# A nanobody against a PqqD family protein

The surface this nanobody covers has two parts: an exposed strand edge and an adjoining helical face, where hydrophobic side chains lie beside a charged rim. The target is a PqqD family protein from the Bacteroidota/Chlorobiota group, possibly just one domain of it. All structures and binding outcomes here come from computer models, not measurements.

Target sequence: MMMRQFEVPGYAAVSDTGFVFLGNTGETFNMNELAKEIYEQFKLHKNTDDIFNYVLENYEVDRQTFERDFDDFINRLLSFGLVKEL

Starting nanobody: QVKLQQSGGGLVQPGGSLRLSCAASESLVSINPAGWYRQAPGNQRELVATITVDGSTNYADSVKGRFTISRDNAKNTVYLQMNNLEPGDTAVYYCNLIFGNSPTLFFSYWGQGTQVTVSS

Structure prediction before any mutation:
Amino acid sequence: MMMRQFEVPGYAAVSDTGFVFLGNTGETFNMNELAKEIYEQFKLHKNTDDIFNYVLENYEVDRQTFERDFDDFINRLLSFGLVKEL
Amino acid sequence: QVKLQQSGGGLVQPGGSLRLSCAASESLVSINPAGWYRQAPGNQRELVATITVDGSTNYADSVKGRFTISRDNAKNTVYLQMNNLEPGDTAVYYCNLIFGNSPTLFFSYWGQGTQVTVSS
């Protein structure tokens, strides 16, 4: 298990509804409810282990399935510049 | 970094046809679902058509029989063929690509928009 830490770039504007605007490129996104919650926790500088355990405690997800989906989600965020790894 | 490029809009007479394209710059073969939305001035953005990676489609009632969504997974491109265009189809059209392996955890990426204007 690898502890990783990410930050949300300062040029990312996030709405209450999960709309995201990247000020540097003009790109826009929508995050579903869980994606938005995870993204906000990256904004609060939570590490991946804390976020993972939070989701397992508060959502009905299969642990192995979510571990894979969470890792994929993070890699997608990285590839779009929605997060930076510290 | 993934980039998304829309093309194919413009001005057309009623009854005319246009084909919109939405291309991703990287190999994103598992985009599911992908779709087209439109927004006329003063209105909320509305769904026009969606297509899954395996080719299943869904259409808004207002465009059924006139519009056809398709995808070319080898080119990472989604198309909207618009036939028999009407003035009510005038709007900015946006493609939307969804990233995620589950209905629980996903986000979508919006194209920049392309104007379609149908005028007599």
């Amino acid at each position: 298990m690898m502890m990783r830490q990410f930050e949300v770039p300062g040029y990312a504007a996030v709405s209450d509804t999960g709309f995201v605007f990247l000020g540097n490129t003009g790109e826009t996104f929508n995050m579903n409810e869980l994606a938005k919650e995870i993204y906000e926790q990256f904004k609060l500088h939570k590490n991946t282990d804390d976020i993972f355990n939070y989701v397992l405690e508060n959502y009905e997800v299969d642990r192995q399935t979510f571990e894979r989906d969470f890792d994929d989600f993070i890699n997608r965020l990285l590839s779009f510049g929605l997060v930076k790894e510290l | 970094q993934v980039k998304l490029q829309q093309s194919g809009g413009g001005l057309v007479q009623p009854g005319g046809s246009l084909r919109l394209s939405c291309a991703a710059s990287e190999s994103l073969v598992s985009i599911n679902p992908a779709g087209w939305y439109r927004q006329a001035p003063g209105n909320q953005r509305e769904l026009v058509a969606t297509i899954t990676v395996d080719g299943s489609t869904n259409y808004a009632d207002s465009v059924k029989g006139r519009f056809t969504i398709s995808r070319d997974n080898a080119k990472n491109t989604v198309y909207l063929q618009m036939n028999n265009l009407e003035p009510g189809d005038t709007a900015v059209y946006y493609c939307n690509l969804i990233f995620g392996n589950s209905p629980t955890l996903f986000f979508s990426y919006w194209g920049q928009g392309t104007q379609v204007t149908v005028s007599s």

Residues are numbered sequentially along each chain, without an antibody numbering scheme. Mutations are always in the nanobody, and each mutant is compared with the working design, the best one so far.

## CDR3 against the helical face

Is the p.Phe107Ile mutant worse at binding than the working design?

Prediction: No, it is about equivalent, so Phe107 stays. This CDR3 ring sits between strand and helices, against target Phe29, Met31, Phe73, Arg76, Leu77, Phe80 and Leu82. Isoleucine retains Met31 and the three phenylalanines, suggesting that a smaller hydrophobic group can supply the essential packing here.

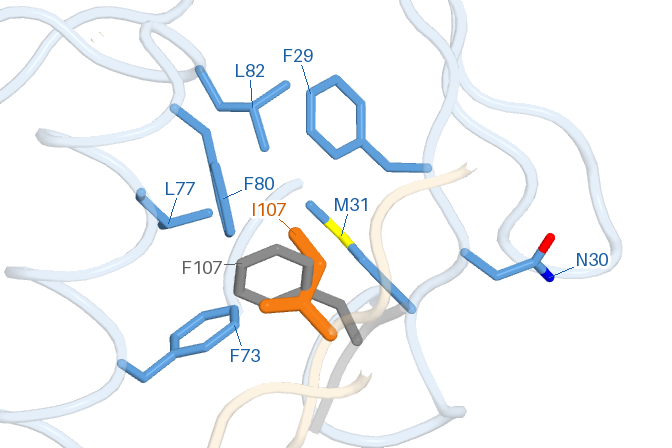
p.Phe107Ile near target Phe29, Met31, Phe73 and Phe80, with the old side chain gray, the new one orange and target residues blue. Only one of the repeated predictions is pictured each time, with dashes for its possible hydrogen bonds; the text counts only contacts that most of the models share.

Does p.Leu105Gly make a better, worse or equivalent binder?

Prediction: A far worse one. Leu105 nestles among target Leu34, Ala35, Ile38, Asp69 and Phe73. Glycine makes only a backbone hydrogen bond to target Asn32, and the pose shifts. Emptying this largely nonpolar pocket probably removes an anchor.

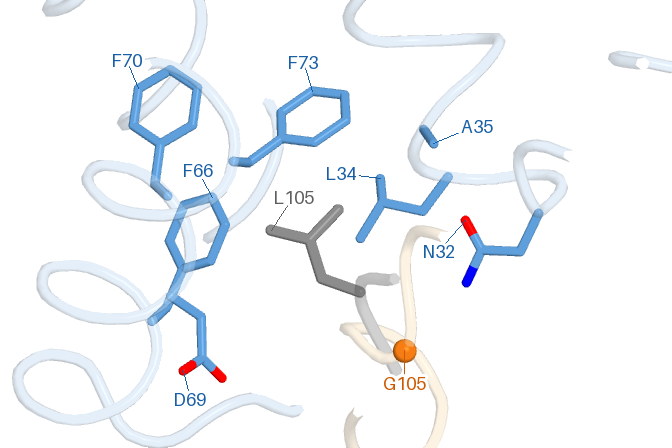
p.Leu105Gly with target Leu34, Ala35, Asp69 and Phe73.

Is binding preserved, improved or reduced after p.Phe107Gln + p.Ser108Phe?

Prediction: Greatly reduced. The model cannot place this mutant reliably. Phe107 had filled a hydrophobic hollow, while Ser108 paired backbone to backbone with target Asn30. A polar amide seems ill suited to that hollow, though the two mutations cannot be separated.

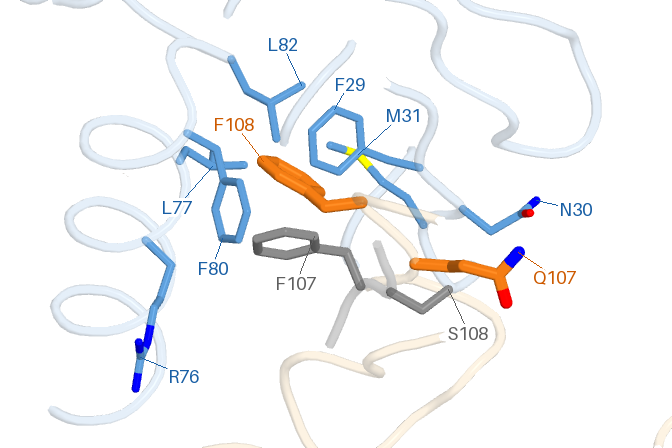
p.Phe107Gln + p.Ser108Phe laid onto the earlier pose, with target Phe29, Asn30, Met31 and Phe80.

Would p.Leu105Val + p.Phe106Leu bind better or worse than the working design?

Prediction: Worse. Leu106 keeps the backbone bonds and packing that Phe106 makes with target Asn32. Val105 gains target Phe66 but loses Ile38 and Asp69. The shorter side chain may fill the pocket less well, although either mutation could contribute.

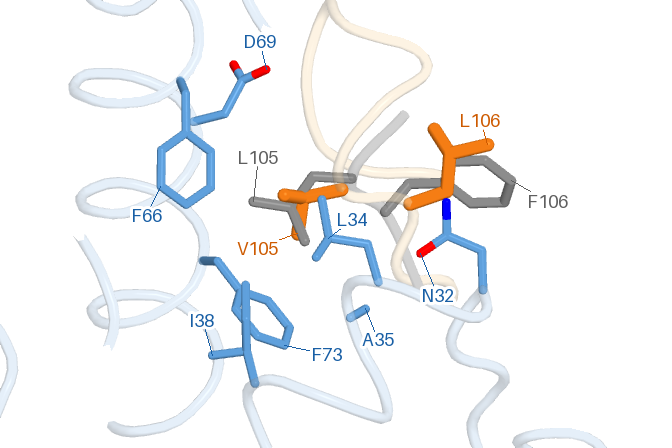
p.Leu105Val + p.Phe106Leu with target Asn32, Leu34, Ile38 and Phe73.

## The flanks of CDR3

Does p.Tyr109Val bind worse than the working design?

Prediction: No, it binds better and becomes the working design. Tyr109 packs against target Glu27, Phe29 and Phe80 and hydrogen-bonds to Glu27. Valine keeps only the two phenylalanines. Lost contacts do not explain a gain, but a compact, β-branched residue may suit this stretch beside the target's strand.

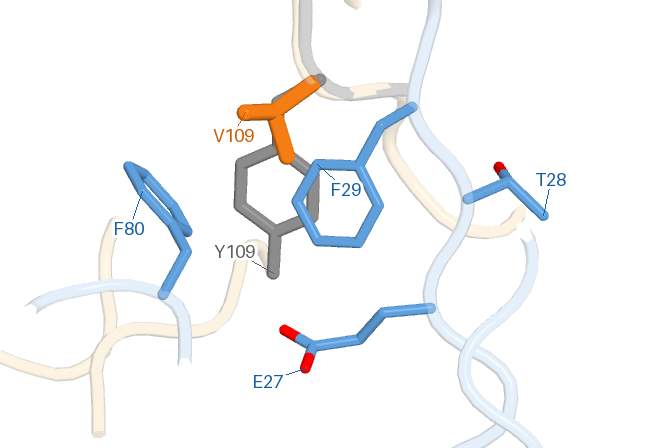
p.Tyr109Val with target Glu27, Thr28, Phe29 and Phe80.

How does p.Phe99Leu + p.Asn101Arg rate: better, worse or equivalent?

Prediction: Better, and both mutations are carried forward. Leu99 keeps the phenylalanine's contact with target Phe80 but releases Arg76, and the nanobody's Leu28 now also meets Phe80. Asn101 only grazes target Asp69 and Asp72, and arginine only grazes Asp72. Positive charge may suit those acids, but neither mutation can claim the gain alone.

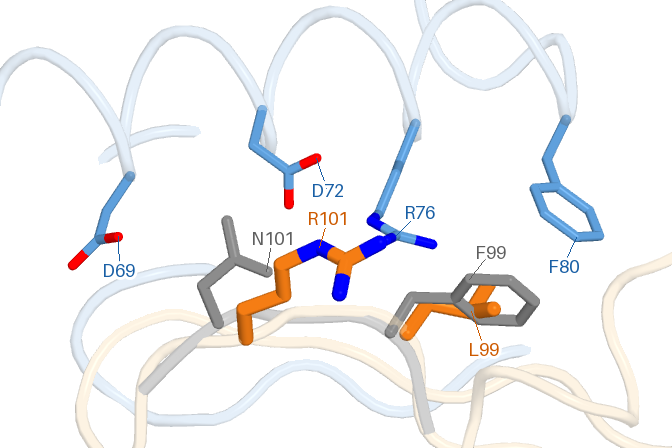
p.Phe99Leu + p.Asn101Arg with target Asp69, Asp72, Arg76 and Phe80.

## The helical pocket and its charged rim

Does p.Leu105Arg preserve, improve or reduce binding?

Prediction: It sharply reduces binding. No dependable pose emerges to replace the leucine's fit among target Leu34, Ala35, Ile38 and Phe73. Despite target Asp69 nearby, burying a long, charged side chain here is probably too costly.

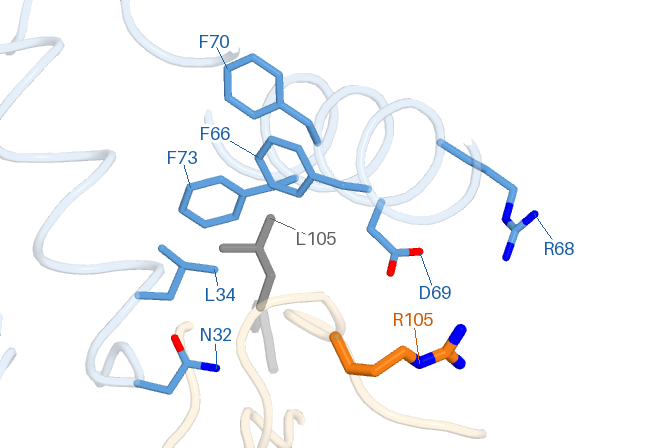
p.Leu105Arg with target Leu34, Phe66, Asp69 and Phe73.

Would p.Asn32Tyr, in CDR1, bind better or worse?

Prediction: Neither, so it is not kept. The nanobody's Asn32 hardly reaches target Arg76, whereas tyrosine lies against it and hydrogen-bonds to Asp72. The nanobody's Arg101 also gains a salt bridge to Asp72, but its Phe107 loses target Phe80. Gains at the rim may be offset by that lost packing.

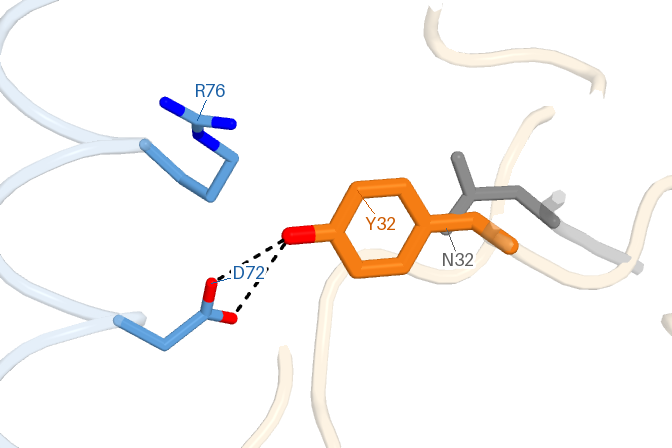
p.Asn32Tyr with target Asp72 and Arg76.

Is p.Ser102Val a worse binder than the working design?

Prediction: No, it is roughly equivalent, and serine stays. Ser102 just brushes target Asp69, and valine finds no consistent partner. This CDR3 side chain appears to contribute little.

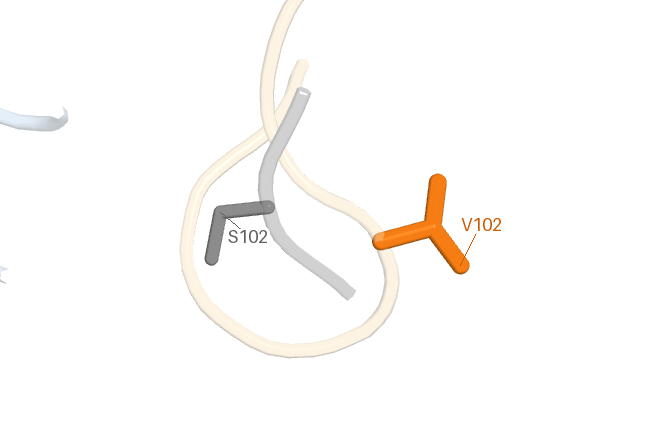
p.Ser102Val, with the old binder laid onto the new pose and no target residue close enough to draw.

Is p.Ser102Thr + p.Phe107Gln better, worse or equivalent?

Prediction: Far worse, with no trustworthy placement on the target. Threonine is a mild change at a peripheral position that tolerates valine, whereas glutamine replaces a ring surrounded by target Phe29, Met31 and Phe73. Glutamine is the likelier cause, though it is never tested alone.

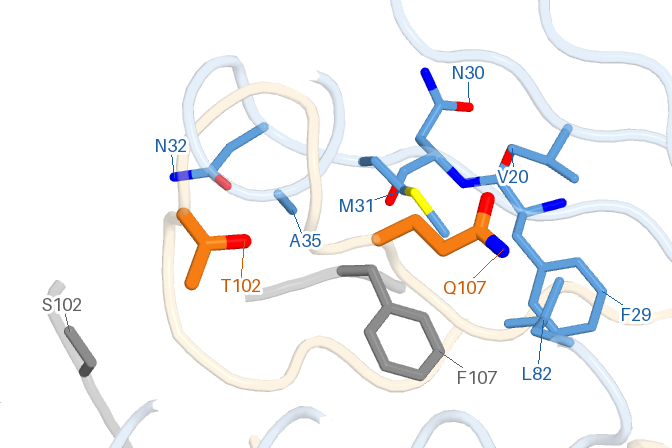
p.Ser102Thr + p.Phe107Gln laid onto the earlier pose, with target Phe29, Asn30, Met31 and Leu82.

## The strand edge and neighboring pockets

Is binding preserved, improved or reduced by p.Ser108Asn?

Prediction: Reduced. Both residues make the same backbone pairing with target Asn30, so the contacts leave the loss unexplained. Asparagine's low preference for extended strands is one possibility.

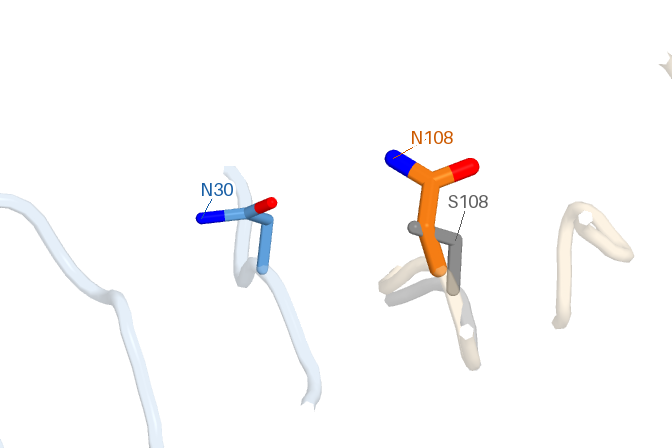
p.Ser108Asn with target Asn30.

Would p.Gly100Ala + p.Phe107Ile bind better or worse than the working design?

Prediction: Worse. Gly100 skims target Asp72 and Arg76, while alanine has no lasting contact. Ile107 holds only target Phe29, Met31 and Phe73. The nanobody's Leu105 also loses target Ile38, and its Trp110 loses Phe29 and a hydrogen bond to Asn30. Because isoleucine alone was neutral, alanine may be disturbing the loop, but that earlier comparison used a different working design.

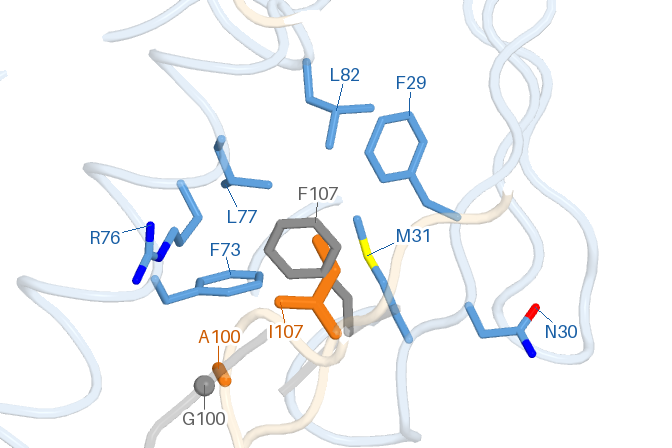
p.Gly100Ala + p.Phe107Ile with target Phe29, Met31, Phe73 and Arg76.

Does p.Leu105Arg + p.Val109Tyr bind worse than the working design?

Prediction: Yes, far worse, and the model settles on no reliable pose. The pair puts charge in the leucine's pocket and restores tyrosine where valine meets target Phe29 and Phe80. Arginine alone already has this effect, and tyrosine does not rescue it.

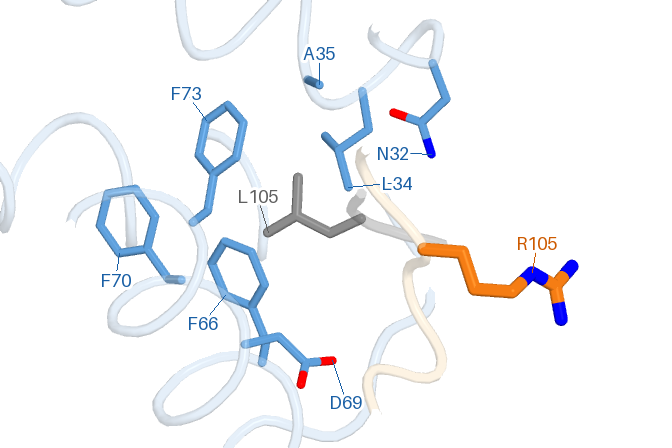
The p.Leu105Arg mutation with target Leu34, Ala35, Asp69 and Phe73.

Does p.Phe107Tyr give a better, worse or equivalent binder?

Prediction: A worse one. Tyrosine keeps target Met31, Phe73 and Arg76 but loses Phe29, Leu77, Phe80 and Leu82. Framework Trp110 again loses its packing on target Phe29 and its bond to Asn30. The added hydroxyl probably stops the ring from seating in this nonpolar hollow.

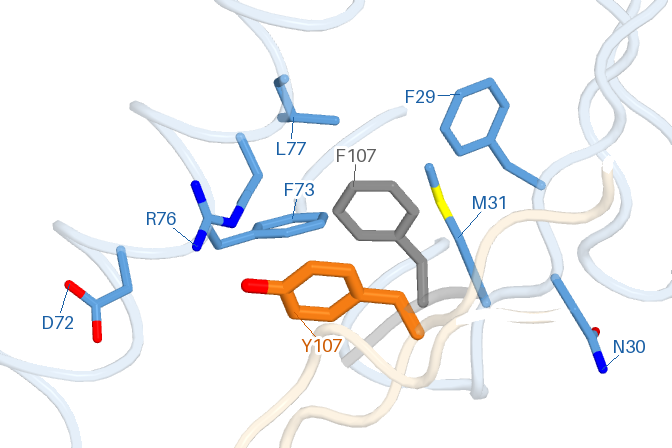
p.Phe107Tyr with target Phe29, Met31, Phe73 and Leu77.

Does binding hold, improve or fall with p.Leu105Tyr?

Prediction: It falls. Tyrosine keeps all the leucine's partners, adds target Phe66 and Phe70, and hydrogen-bonds to the backbones of both. The contacts do not account for the decline, though crowding or the cost of burying a hydroxyl might.

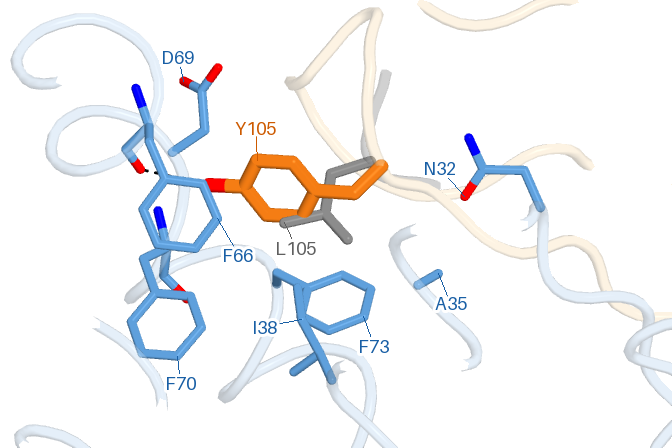
p.Leu105Tyr with target Ile38, Phe66, Phe70 and Phe73.

Would p.Ser108Ile bind better or worse?

Prediction: Better, and it joins the working design. The backbone pairing with target Asn30 is unchanged. The nanobody's N-terminus rearranges, with Val2 moving from target Phe80 to Glu27 and Lys3 forming hydrogen bonds to Glu27 and Ser79. Isoleucine favors strands and may steady the pairing, which would also fit asparagine's poorer result.

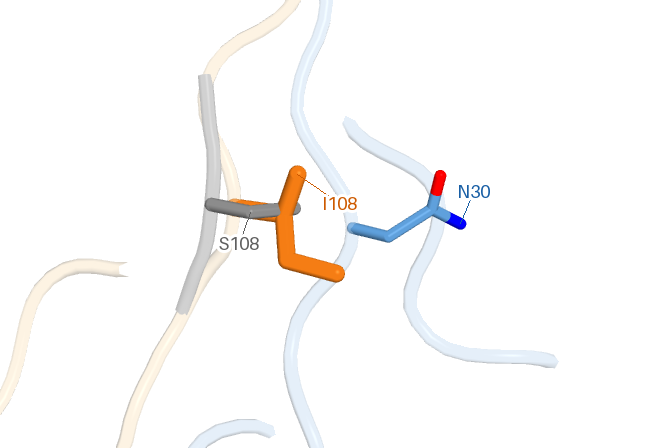
p.Ser108Ile with target Asn30.

## CDR1 and the adjoining CDR3 loop

Is p.Leu28Tyr + p.Leu99Ile worse than the working design?

Prediction: No, it is about the same, and neither mutation is kept. Both positions still rest on target Phe80. Tyr28 adds a hydrogen bond to target Ser79 and Ile99 reaches Arg76, but the nanobody's Lys3 and Asn32 lose their bonds to those respective residues. The exchanges may cancel out.

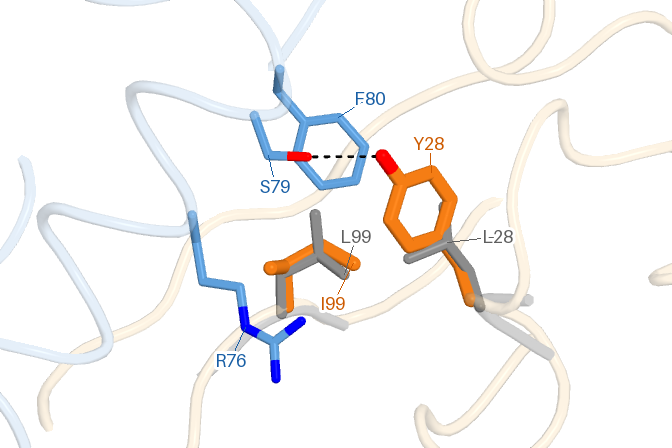
p.Leu28Tyr + p.Leu99Ile with target Arg76, Ser79 and Phe80.

How does p.Glu26Asp + p.Leu105Asn compare: better, worse or equivalent?

Prediction: Far worse, with the binding position left uncertain. Glu26 in CDR1 has only a glancing contact with target Ser79, while Leu105 fills the helical pocket. Asparagine is close to leucine in size but polar, making it the probable cause, although the pair does not isolate it.

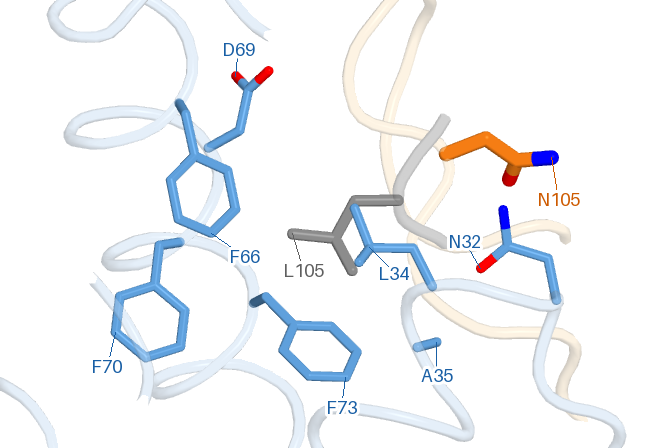
The p.Leu105Asn mutation laid onto the earlier pose, with target Leu34, Ala35, Asp69 and Phe73.

Is binding preserved, improved or reduced following p.Gly100Trp?

Prediction: Greatly reduced. Glycine lies lightly against target Asp72 and Arg76, and the much larger tryptophan merely grazes Arg76. The nanobody's Val2 and Lys3 lose their contacts with target Glu27, and Lys3 its bond to Ser79. The loop may need glycine's small size or backbone freedom, consistent with the alanine-containing mutant.

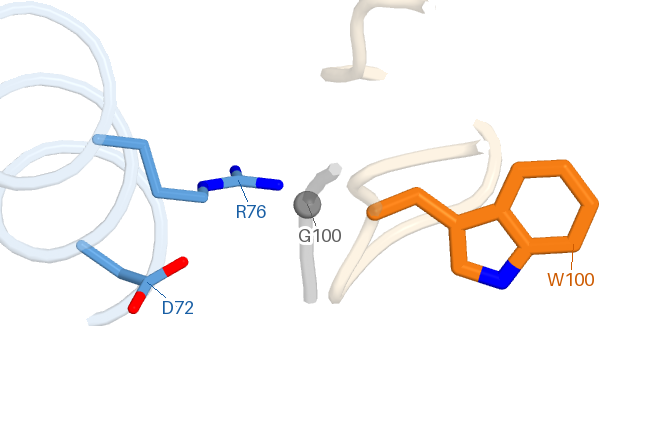
p.Gly100Trp with target Asp72 and Arg76.

## What this target wants from a binder

The best design carries p.Phe99Leu + p.Asn101Arg + p.Ser108Ile + p.Tyr109Val. It is predicted to bind far better than the starting nanobody, with a confidently modelled interface.

Final nanobody: QVKLQQSGGGLVQPGGSLRLSCAASESLVSINPAGWYRQAPGNQRELVATITVDGSTNYADSVKGRFTISRDNAKNTVYLQMNNLEPGDTAVYYCNLILGRSPTLFFIVWGQGTQVTVSS

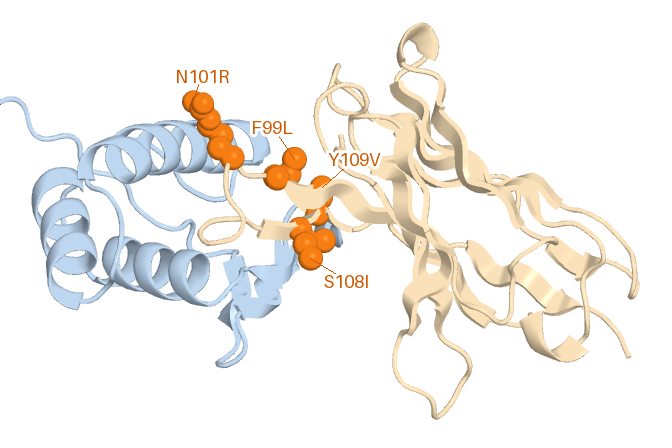
The final complex, with the target pale blue, the nanobody pale orange and side chains that differ from the start shown as orange spheres.

The predictions favor two hydrophobic anchors in CDR3. Leucine at 105 suits the pocket of target Leu34, Ala35, Ile38 and Phe73 better than anything else tried. Phenylalanine at 107 fills the hollow around target Phe29, Met31, Leu77 and Phe80, where isoleucine is tolerated in the starting design.

Beside these anchors, the backbones of nanobody residues 106, 108 and 110 pair with target Asn32, Asn30 and Thr28. The models prefer β-branched hydrophobic residues along this stretch, with isoleucine at 108 and valine at 109. Leu99 against target Phe80 and Arg101 at the charged rim are favored as a pair, even though Arg101 ends up near the like-charged target Arg68 as well as Asp72.

The predictions argue against polar or charged groups at either anchor, against shrinking or enlarging residue 105, against asparagine at 108 and against replacing Gly100. Nanobody positions 28, 32 and 102 appear more forgiving, but extra hydrogen bonds at the rim bring no computed gain by themselves.